Designing a small binder for HsaB

The target is HsaB, the reductase subunit of a flavin-dependent monooxygenase from Pseudomonadota.

Target sequence: MNDQVSSDVFRHAMTCFASGITAVTTYEERVPSGLIATSVCSLSADPATILVCVNKTASAHDVILRTRRFAVNLLSAEQLAVAKRFTSLRGPERFDPAHWQAGELDVPTLSGAVVVFECQLANVYDGFTHSIIVGQIMQATVNDEGAADCLLWHHRDFARTVQQAA

Starting binder sequence: QSYFSILALLLFDEYGGAFLEEILREVRKEHPDADEETLREKFREKLAEKIREALEKDDEDEEEVERAVAAILDDINFDALLRQVRKQ

Computed backbone of the complex, before any changes:
Amino acid sequence: MNDQVSSDVFRHAMTCFASGITAVTTYEERVPSGLIATSVCSLSADPATILVCVNKTASAHDVILRTRRFAVNLLSAEQLAVAKRFTSLRGPERFDPAHWQAGELDVPTLSGAVVVFECQLANVYDGFTHSIIVGQIMQATVNDEGAADCLLWHHRDFARTVQQAA
Amino acid sequence: QSYFSILALLLFDEYGGAFLEEILREVRKEHPDADEETLREKFREKLAEKIREALEKDDEDEEEVERAVAAILDDINFDALLRQVRKQ
């Protein structure tokens, strides 16, 4: 256990991973909560499932567990302002009503996101500092057939996708 | 590193959680007998210090630092953070 990589080395190495940026969101009694997350990946196609690693200290963590439903909103390269709002405003003020509306599962969904998944919570696994939250995807919206560039987190900074030149 | 990049680092689950735990560990070492209210105050102070360091050339922008600290503190469950650090 104590022979593992140091925390500094781990954090430095993880900055080299280019990750899509999502907003993971839920409603409780019509009050929106959420977090910005990069630890999202597909799990299975049948049933269609996704997982998100959510820090147990995040304010939205216990809310998601209580509501048992959430959206995963993949931000486009044009939606840096959405991520910024989560870092500079608090609670429900993070959700600009011009950009967020209730989805089919009564979860906050982001207009213009590259993809919106609306999920019912299927399983929760202990991941040390995080919970591994598995969602069954009940609704999926793909904006502009997925053509928009994604907002990325890489080298401790925001980046965006660019297609390889031929 | 831009102000928004630093805030995003502190609020993203993969980096922010571990960073906040380390800050709390430092606070506990410096104040081993502090009660929870005192730990919160010292944690807020050290977090502000770390943000000022990251914004080195903008250390006179205290309103922006305080806004960032408030946003981070509103986004975390401090009781859960305390429990995570106590087990270690």
């Amino acid at each position: 256990m104590n022979d593992q990589v140091s925390s500094d080395v781990f954090r430095h190495a993880m900055t080299c991973f280019a990750s899509g940026i999502t907003a993971v969101t839920t409603y409780e009694e019509r009050v929106p909560s959420g977090l910005i997350a990069t630890s999202v990946c597909s799990l299975s196609a049948d049933p269609a499932t996704i997982l998100v690693c959510v820090n147990k200290t995040a304010s939205a963590h216990d809310v998601i567990l209580r509501t048992r439903r959430f959206a995963v909103n993949l931000l486009s390269a044009e939606q840096l302002a959405v991520a910024k709002r989560f870092t500079s405003l608090r609670g429900p003020e993070r959700f600009d009503p011009a950009h967020w509306q209730a989805g089919e599962l009564d979860v906050p969904t982001l207009s213009g996101a590259v993809v919106v998944f609306e999920c019912q919570l299927a399983n929760v696994y202990d991941g040390f500092t995080h919970s591994i939250i598995v969602g069954q995807i009940m609704q999926a919206t793909v904006n502009d057939e997925g053509a928009a560039d994604c907002l990325l987190w890489h080298h401790r900074d925001f980046a965006r996708t660019v297609q390889q030149a031929a | 590193q831009s102000y928004f990049s630093i805030l995003a680092l502190l609020l993203f689950d993969e980096y922010g959680g571990a960073f906040l735990e380390e800050i709390l560990r430092e606070v506990r070492k410096e104040h081993p007998d502090a009660d929870e209210e005192t730990l919160r105050e010292k944690f807020r102070e050290k977090l502000a210090e770390k943000i000022r360091e990251a914004l080195e050339k903008d250390d006179e922008d205290e309103e922006e630092v305080e806004r960032a600290v408030a946003a981070i503190l509103d986004d975390i469950n401090f009781d859960a953070l305390l429990r995570q650090v106590r087990k270690q």

Every structure and binding outcome here is a prediction from a modeled interface, not a measurement.

Does the A8F/A71G/Q84Y variant outperform the starting binder, our first incumbent? No, it is predicted to underperform, and it has no reliable pose. The binder's A8 had nestled against target W153 and F158, A71 had grazed the target around S88, and Q84 had hydrogen-bonded to the backbone of target T129. Phenylalanine may crowd the aromatic pair, but no replacement can be blamed alone.

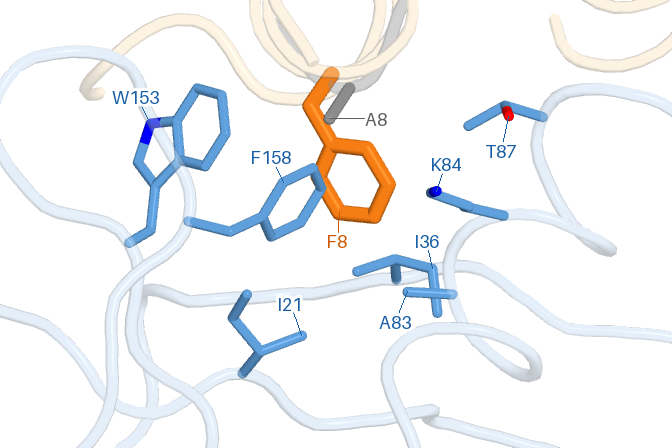
A8F near target I36, W153 and F158, with the old side chain gray, the new one orange and target residues blue. Dashes in these pictures mark polar contacts in a single prediction; the description keeps to bonds found in a majority of the models.

True or false: L9I/I76A/L81E and the incumbent bind about equally? False; predicted binding is far worse, with no trustworthy pose. Binder L9 and I76 had only brushed the target, whereas L81 in helix 5 had rested on target T57. Putting a charge at that packing contact is a plausible cause, though untested by itself.

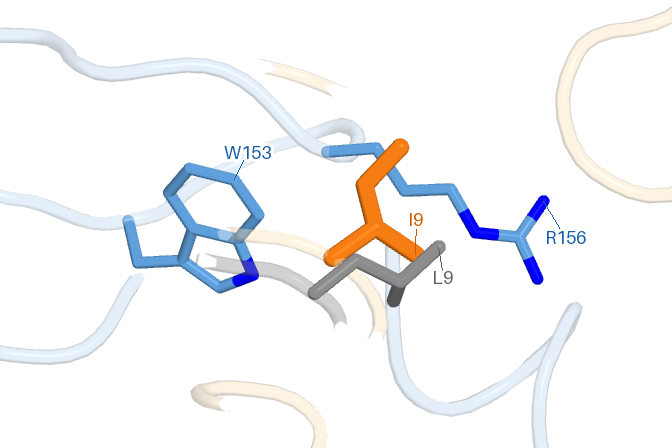
L9I beside target W153 and R156.

Would the binder bind better or worse after Y15R? Neither; it is predicted to be similar, so the incumbent stays. Like tyrosine, arginine in this loop lies against target M14, and it adds a hydrogen bond to that residue's backbone. The pose shifts, bringing binder F12 onto target T87 and binder E14 onto target H130, while binder D13 loses its backbone bond to H130. Gains and losses may cancel.

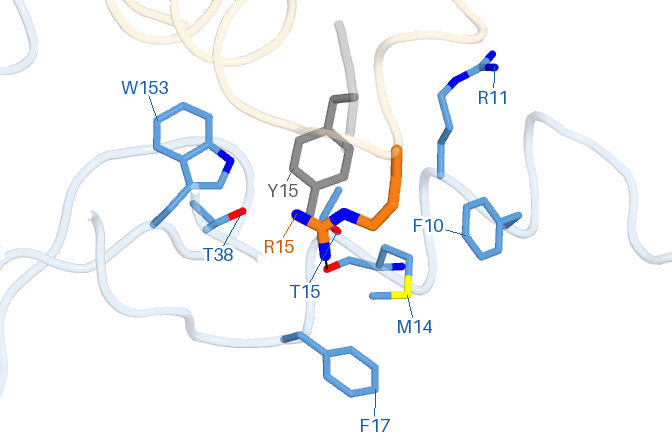
Y15R near target F10, R11 and M14.

How does A80G alter recognition of the target? Predicted recognition worsens, and the pose becomes uncertain. The binder's A80 had pressed its methyl group against target T57. Glycine removes that group and tends to loosen helices, and either effect could unsettle helix 5.

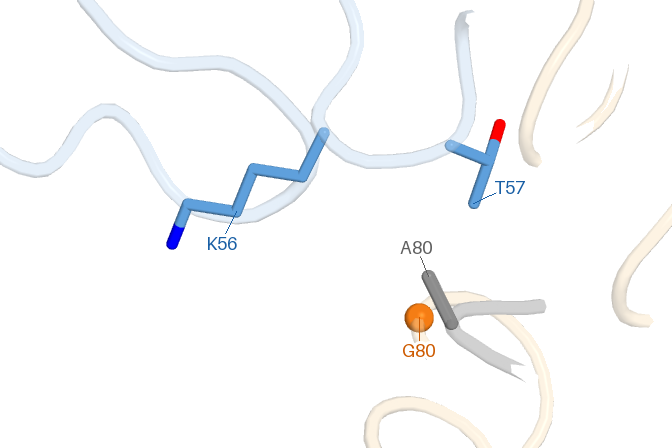
A80G beside target K56 and T57.

Does the F12R variant hold onto the target as well as before? Yes, just as well in the prediction, which leaves the incumbent in place. The binder's phenylalanine had packed against target I36 and W153, while arginine merely skims target N55. The contacts do not explain why losing this hydrophobic packing costs so little.

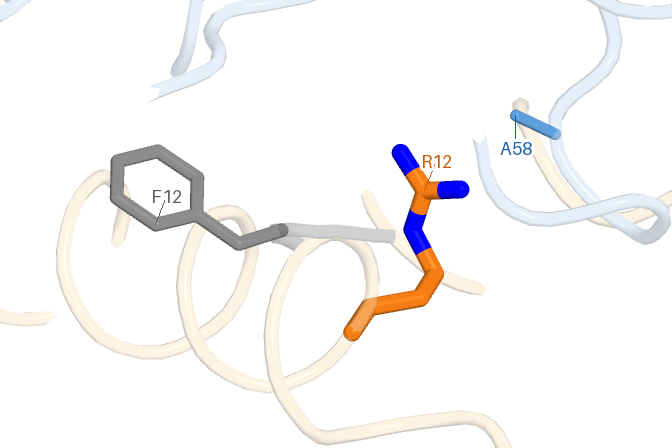
F12R near target A58, with the old binder laid onto the new pose.

Is the binder improved by F12I/A80Q/Q84H? It appears not; predicted binding is far worse, and no dependable pose emerges. The replacements alter the binder's contacts with target I36 and W153, T57, and T129, respectively. Since position 12 tolerated arginine, suspicion leans toward helix 5, where glutamine may be too large for position 80.

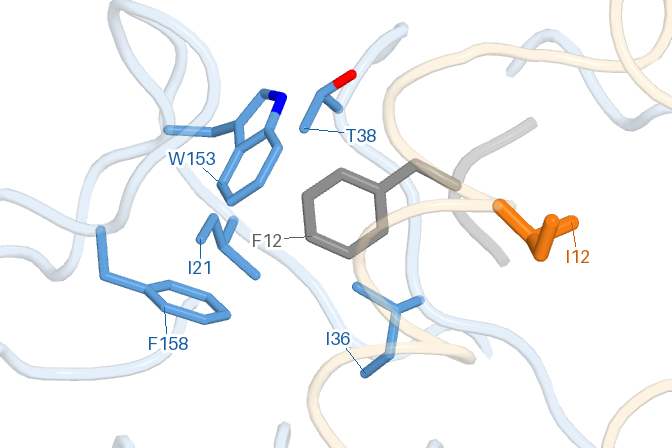
F12I near target I36, W153 and F158, with the variant laid onto the earlier design's pose.

Does I6M outperform the incumbent? Yes, it is predicted to bind better and becomes the incumbent. Neither side chain at this helix 1 position makes lasting contact with the target, and binder D13 even loses its backbone bond to target H130. The contacts leave the gain unexplained.

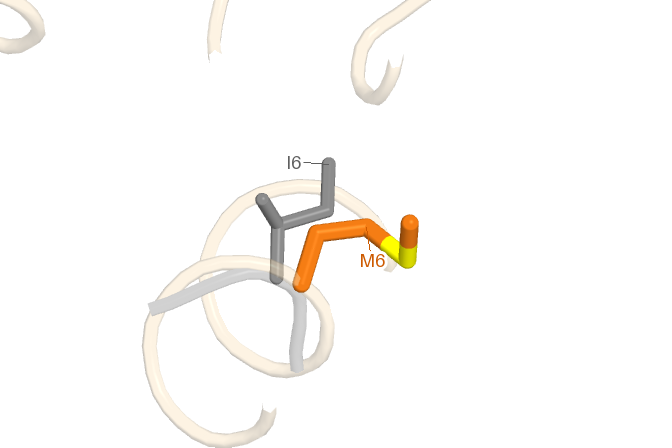
I6M, with no target residue close enough to be drawn.

True or false: R67A and the incumbent bind about equally? False; the variant is predicted to bind worse. Neither residue at this helix 4 position touches the target consistently. Elsewhere, binder E14 gains contacts with target A37 and T38, and binder N77 bonds to target D62, but binder D75 stops packing against target R94. Any effect is probably indirect.

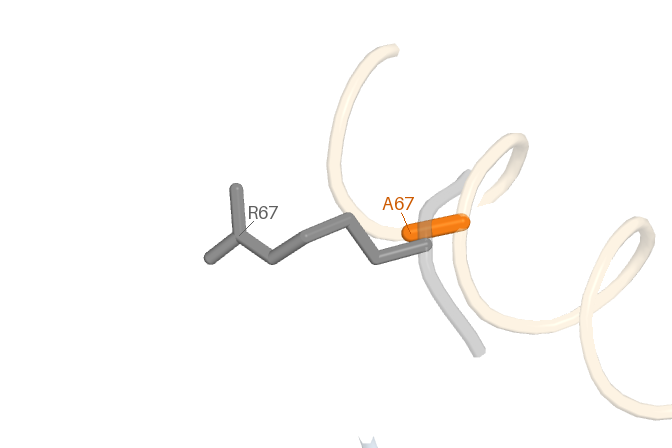
R67A, with no target residue near enough to be shown.

Would the binder bind better or worse after E14Q/A68L/D75Q? Better, by prediction, and all three are carried forward. Binder position 14 trades a hydrogen bond to target T38 for packing against S39 and H130 and a backbone bond to H130. Position 75 gives up its salt bridge with target R94, keeps its backbone pairing with target S59 and bonds to the backbone of target F86. Binder L68 makes no persistent contact. Neutral amides may suit these sites because, unlike carboxylates, they can also donate hydrogen bonds, but the credit cannot be divided.

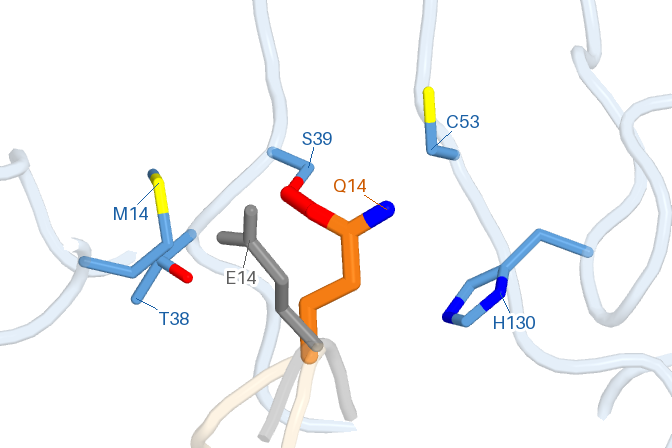
E14Q near target T38, S39 and H130.

How does L9F/A71S alter recognition? Predicted recognition improves, making this the incumbent. Binder F9 lies against target R156, as leucine did. Binder S71 preserves alanine's packing on target S88 and adds hydrogen bonds to the backbone of target T87 and L89, which a small hydroxyl is well suited to reach. Binder D13 also engages target W153, and binder R67 bonds to the backbone of target S88. Either replacement, or both, could be responsible.

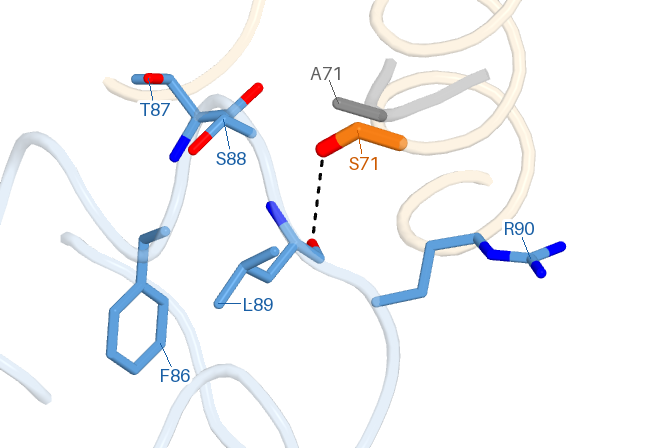
A71S beside target T87, S88 and L89.

Does Q1N/L81D hold onto the target as well as before? No, its predicted hold is far weaker, and its placement is unreliable. Binder Q1 had scarcely reached target R156, while L81 had packed against target T57. As with L81E, an acid at position 81 accompanies a large loss, suggesting a need for nonpolar packing, although neither was tested alone.

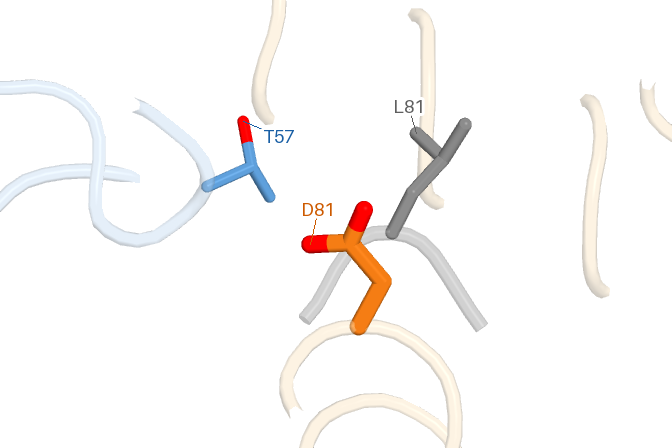
L81D beside target T57.

Is the binder improved by Q84R? It appears so; predicted binding is better, and arginine joins the incumbent. It keeps glutamine's hydrogen bonds to target N55 and the T129 backbone, and still packs on T129, though no longer on T57. Binder L68 and S71 meanwhile gain contacts with target S88, and S71 with L89. The longer, charged donor may let the binder seat more favorably.

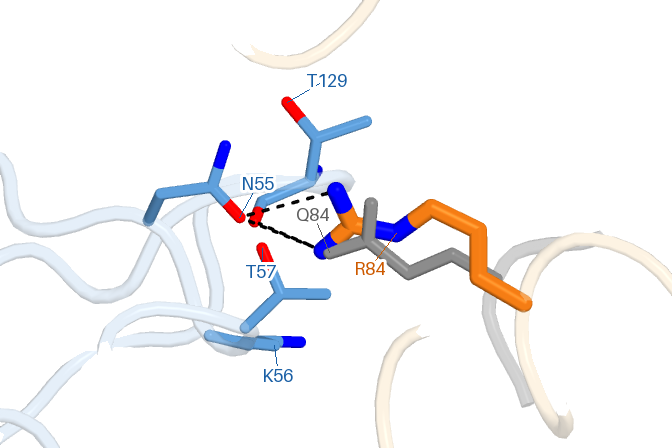
Q84R near target N55, T57 and T129.

Does L7W outperform the incumbent? No, it is predicted to underperform by a wide margin. The binder's leucine had packed against target T87, which tryptophan hardly reaches. Binder F12, D13 and L68 also lose contacts with target T38, W153 and S88, respectively. The bulky ring probably cannot fit leucine's place without disturbing the interface.

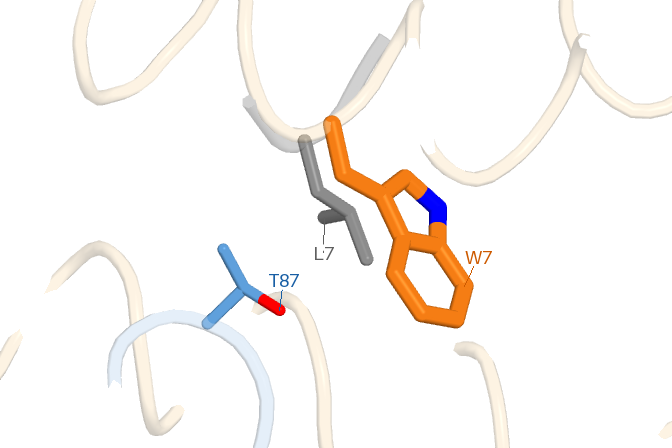
L7W beside target T87.

True or false: L11N and the incumbent bind about equally? False; predicted binding is worse. Asparagine still touches target T87, but binder L7 loses that contact, binder F12 leaves target F86, and binder Q75 loses a hydrogen bond to target R94. A polar amide seems a poor substitute in this hydrophobic stretch of helix 1.

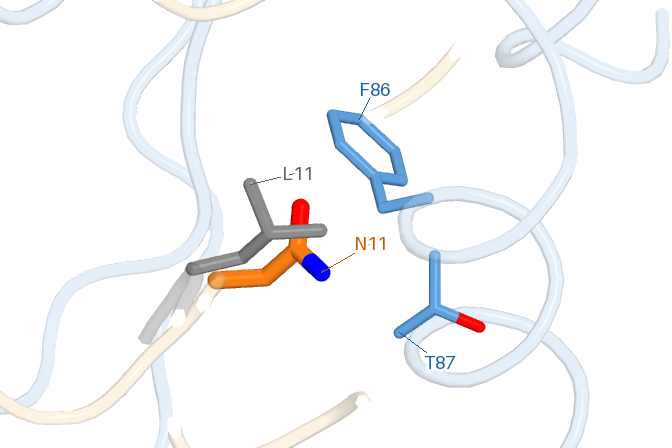
L11N near target F86 and T87.

Would the binder bind better or worse after Y3A/L7W/D13Q? Far worse, according to the prediction. The pose shifts: binder W7 leaves target T87 for T15, W153 and R156, and binder Q13 leaves W153 for target L35 and H130. Binder A3 and M6 move onto W153, while binder F4 loses target L80, K84 and T87. The new contacts apparently cannot make up for the old, and L7W alone was already costly.

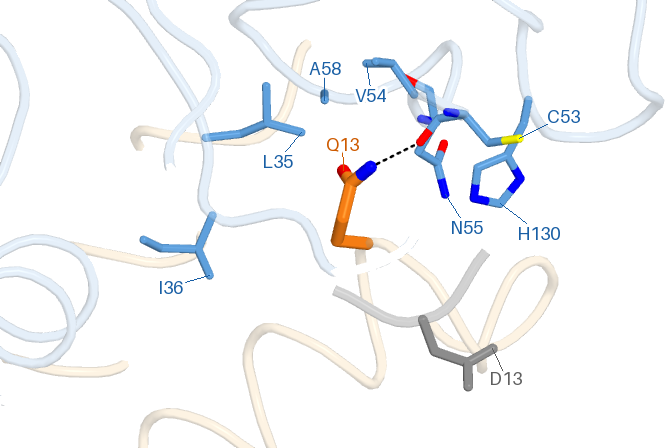
D13Q near target L35, I36 and H130, with the old binder laid onto the new pose.

How does D13Q alone alter recognition? Predicted recognition worsens sharply. The binder's aspartate had packed against and hydrogen-bonded to target W153, whereas glutamine only grazes target H130. Binder F4 also loses target L80 and T87, and binder F12 loses its backbone bond to target T38. A short carboxylate plausibly anchors this loop by accepting a bond from the tryptophan's ring NH.

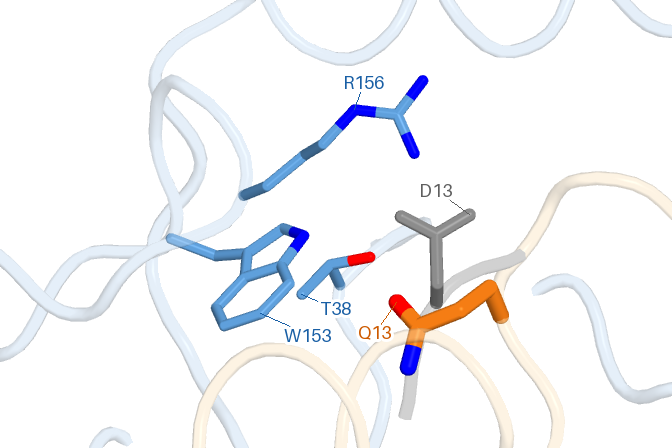
D13Q near target T38, W153 and R156.

Does S2A/Y3A/L7W hold onto the target as well as before? No, it is predicted to hold on far less well. In a shifted pose, binder A2 meets target K84, and binder A3, M6 and W7 gather on target W153. Binder F4 again loses target L80, K84 and T87. The alanines do not rescue L7W, which may account for the loss by itself.

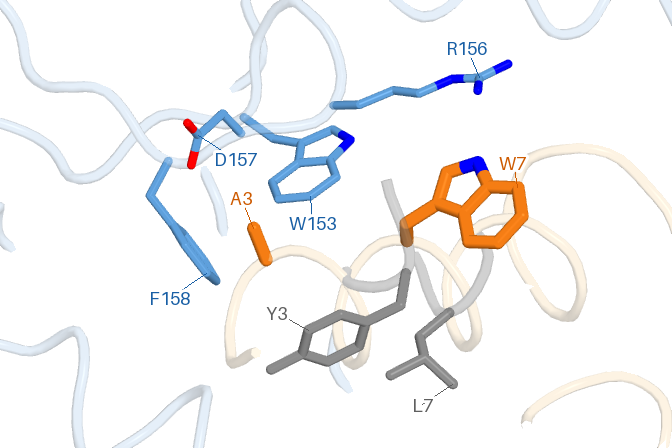
L7W and Y3A near target W153, R156, D157 and F158, with the old binder laid onto the new pose.

Is the binder improved by F9A? It appears not; predicted binding worsens. Alanine still touches target W153 and R156, but binder S71 and Q75 lose packing against target L89 and R94. Phenylalanine's broad face probably covers the tryptophan and arginine better than a methyl group can.

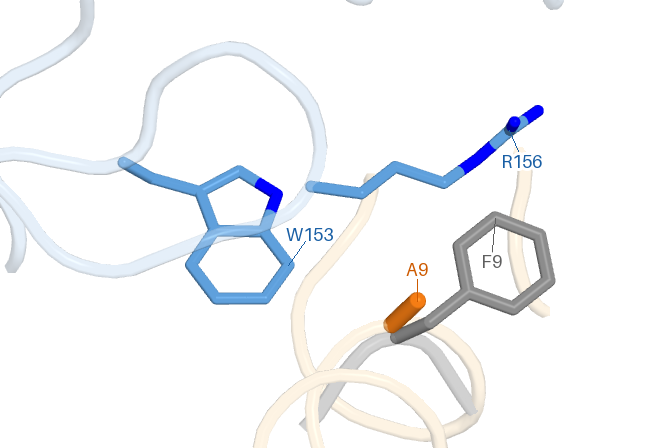
F9A beside target W153 and R156.

The best design is therefore the incumbent carrying I6M/L9F/E14Q/A68L/A71S/D75Q/Q84R. It has a confidently modeled interface and is predicted to bind far better than the start.

Final binder sequence: QSYFSMLAFLLFDQYGGAFLEEILREVRKEHPDADEETLREKFREKLAEKIREALEKDDEDEEEVERLVASILDQINFDALLRRVRKQ

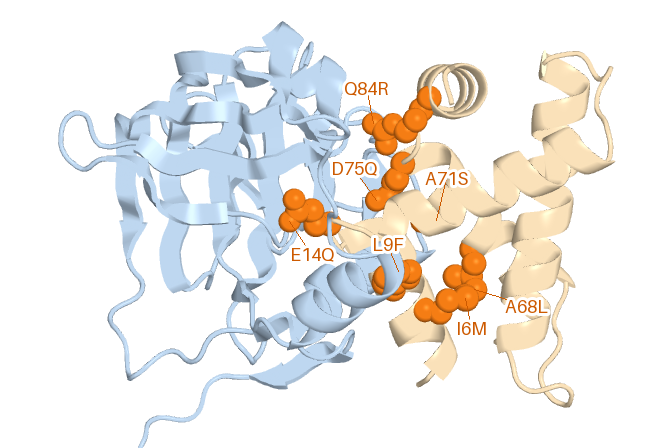
The final complex, with the target pale blue, the binder pale orange and side chains that differ from the start as orange spheres.

Against HsaB, the predictions favor a hydrophobic face on binder helix 1: F4 against target L80, K84, T87 and F158, leucines at 7 and 11 against T87, a small A8 against W153 and F158, and an aromatic F9 against W153 and R156. Binder F12 packs there too, although arginine was tolerated early on. The following loop favors aspartate at 13 for target W153, with Q14 reaching target H130.

On helix 4, the favored design uses a small hydroxyl at 71 and an amide at 75 to bond to the target backbone from F86 to L89, though neither was tested alone. Backbone bonds from binder positions 74, 75 and 77 hold target S59 and T57. Helix 5 sets A80 and L81 against target T57 and favors arginine at 84 for target N55 and T129. Away from steady contact, binder M6 and R67 are also preferred.

The predictions argue against tryptophan at binder position 7, asparagine at 11, glutamine at 13, alanine at 9 or 67, glycine at 80 and, less certainly, an acid at 81.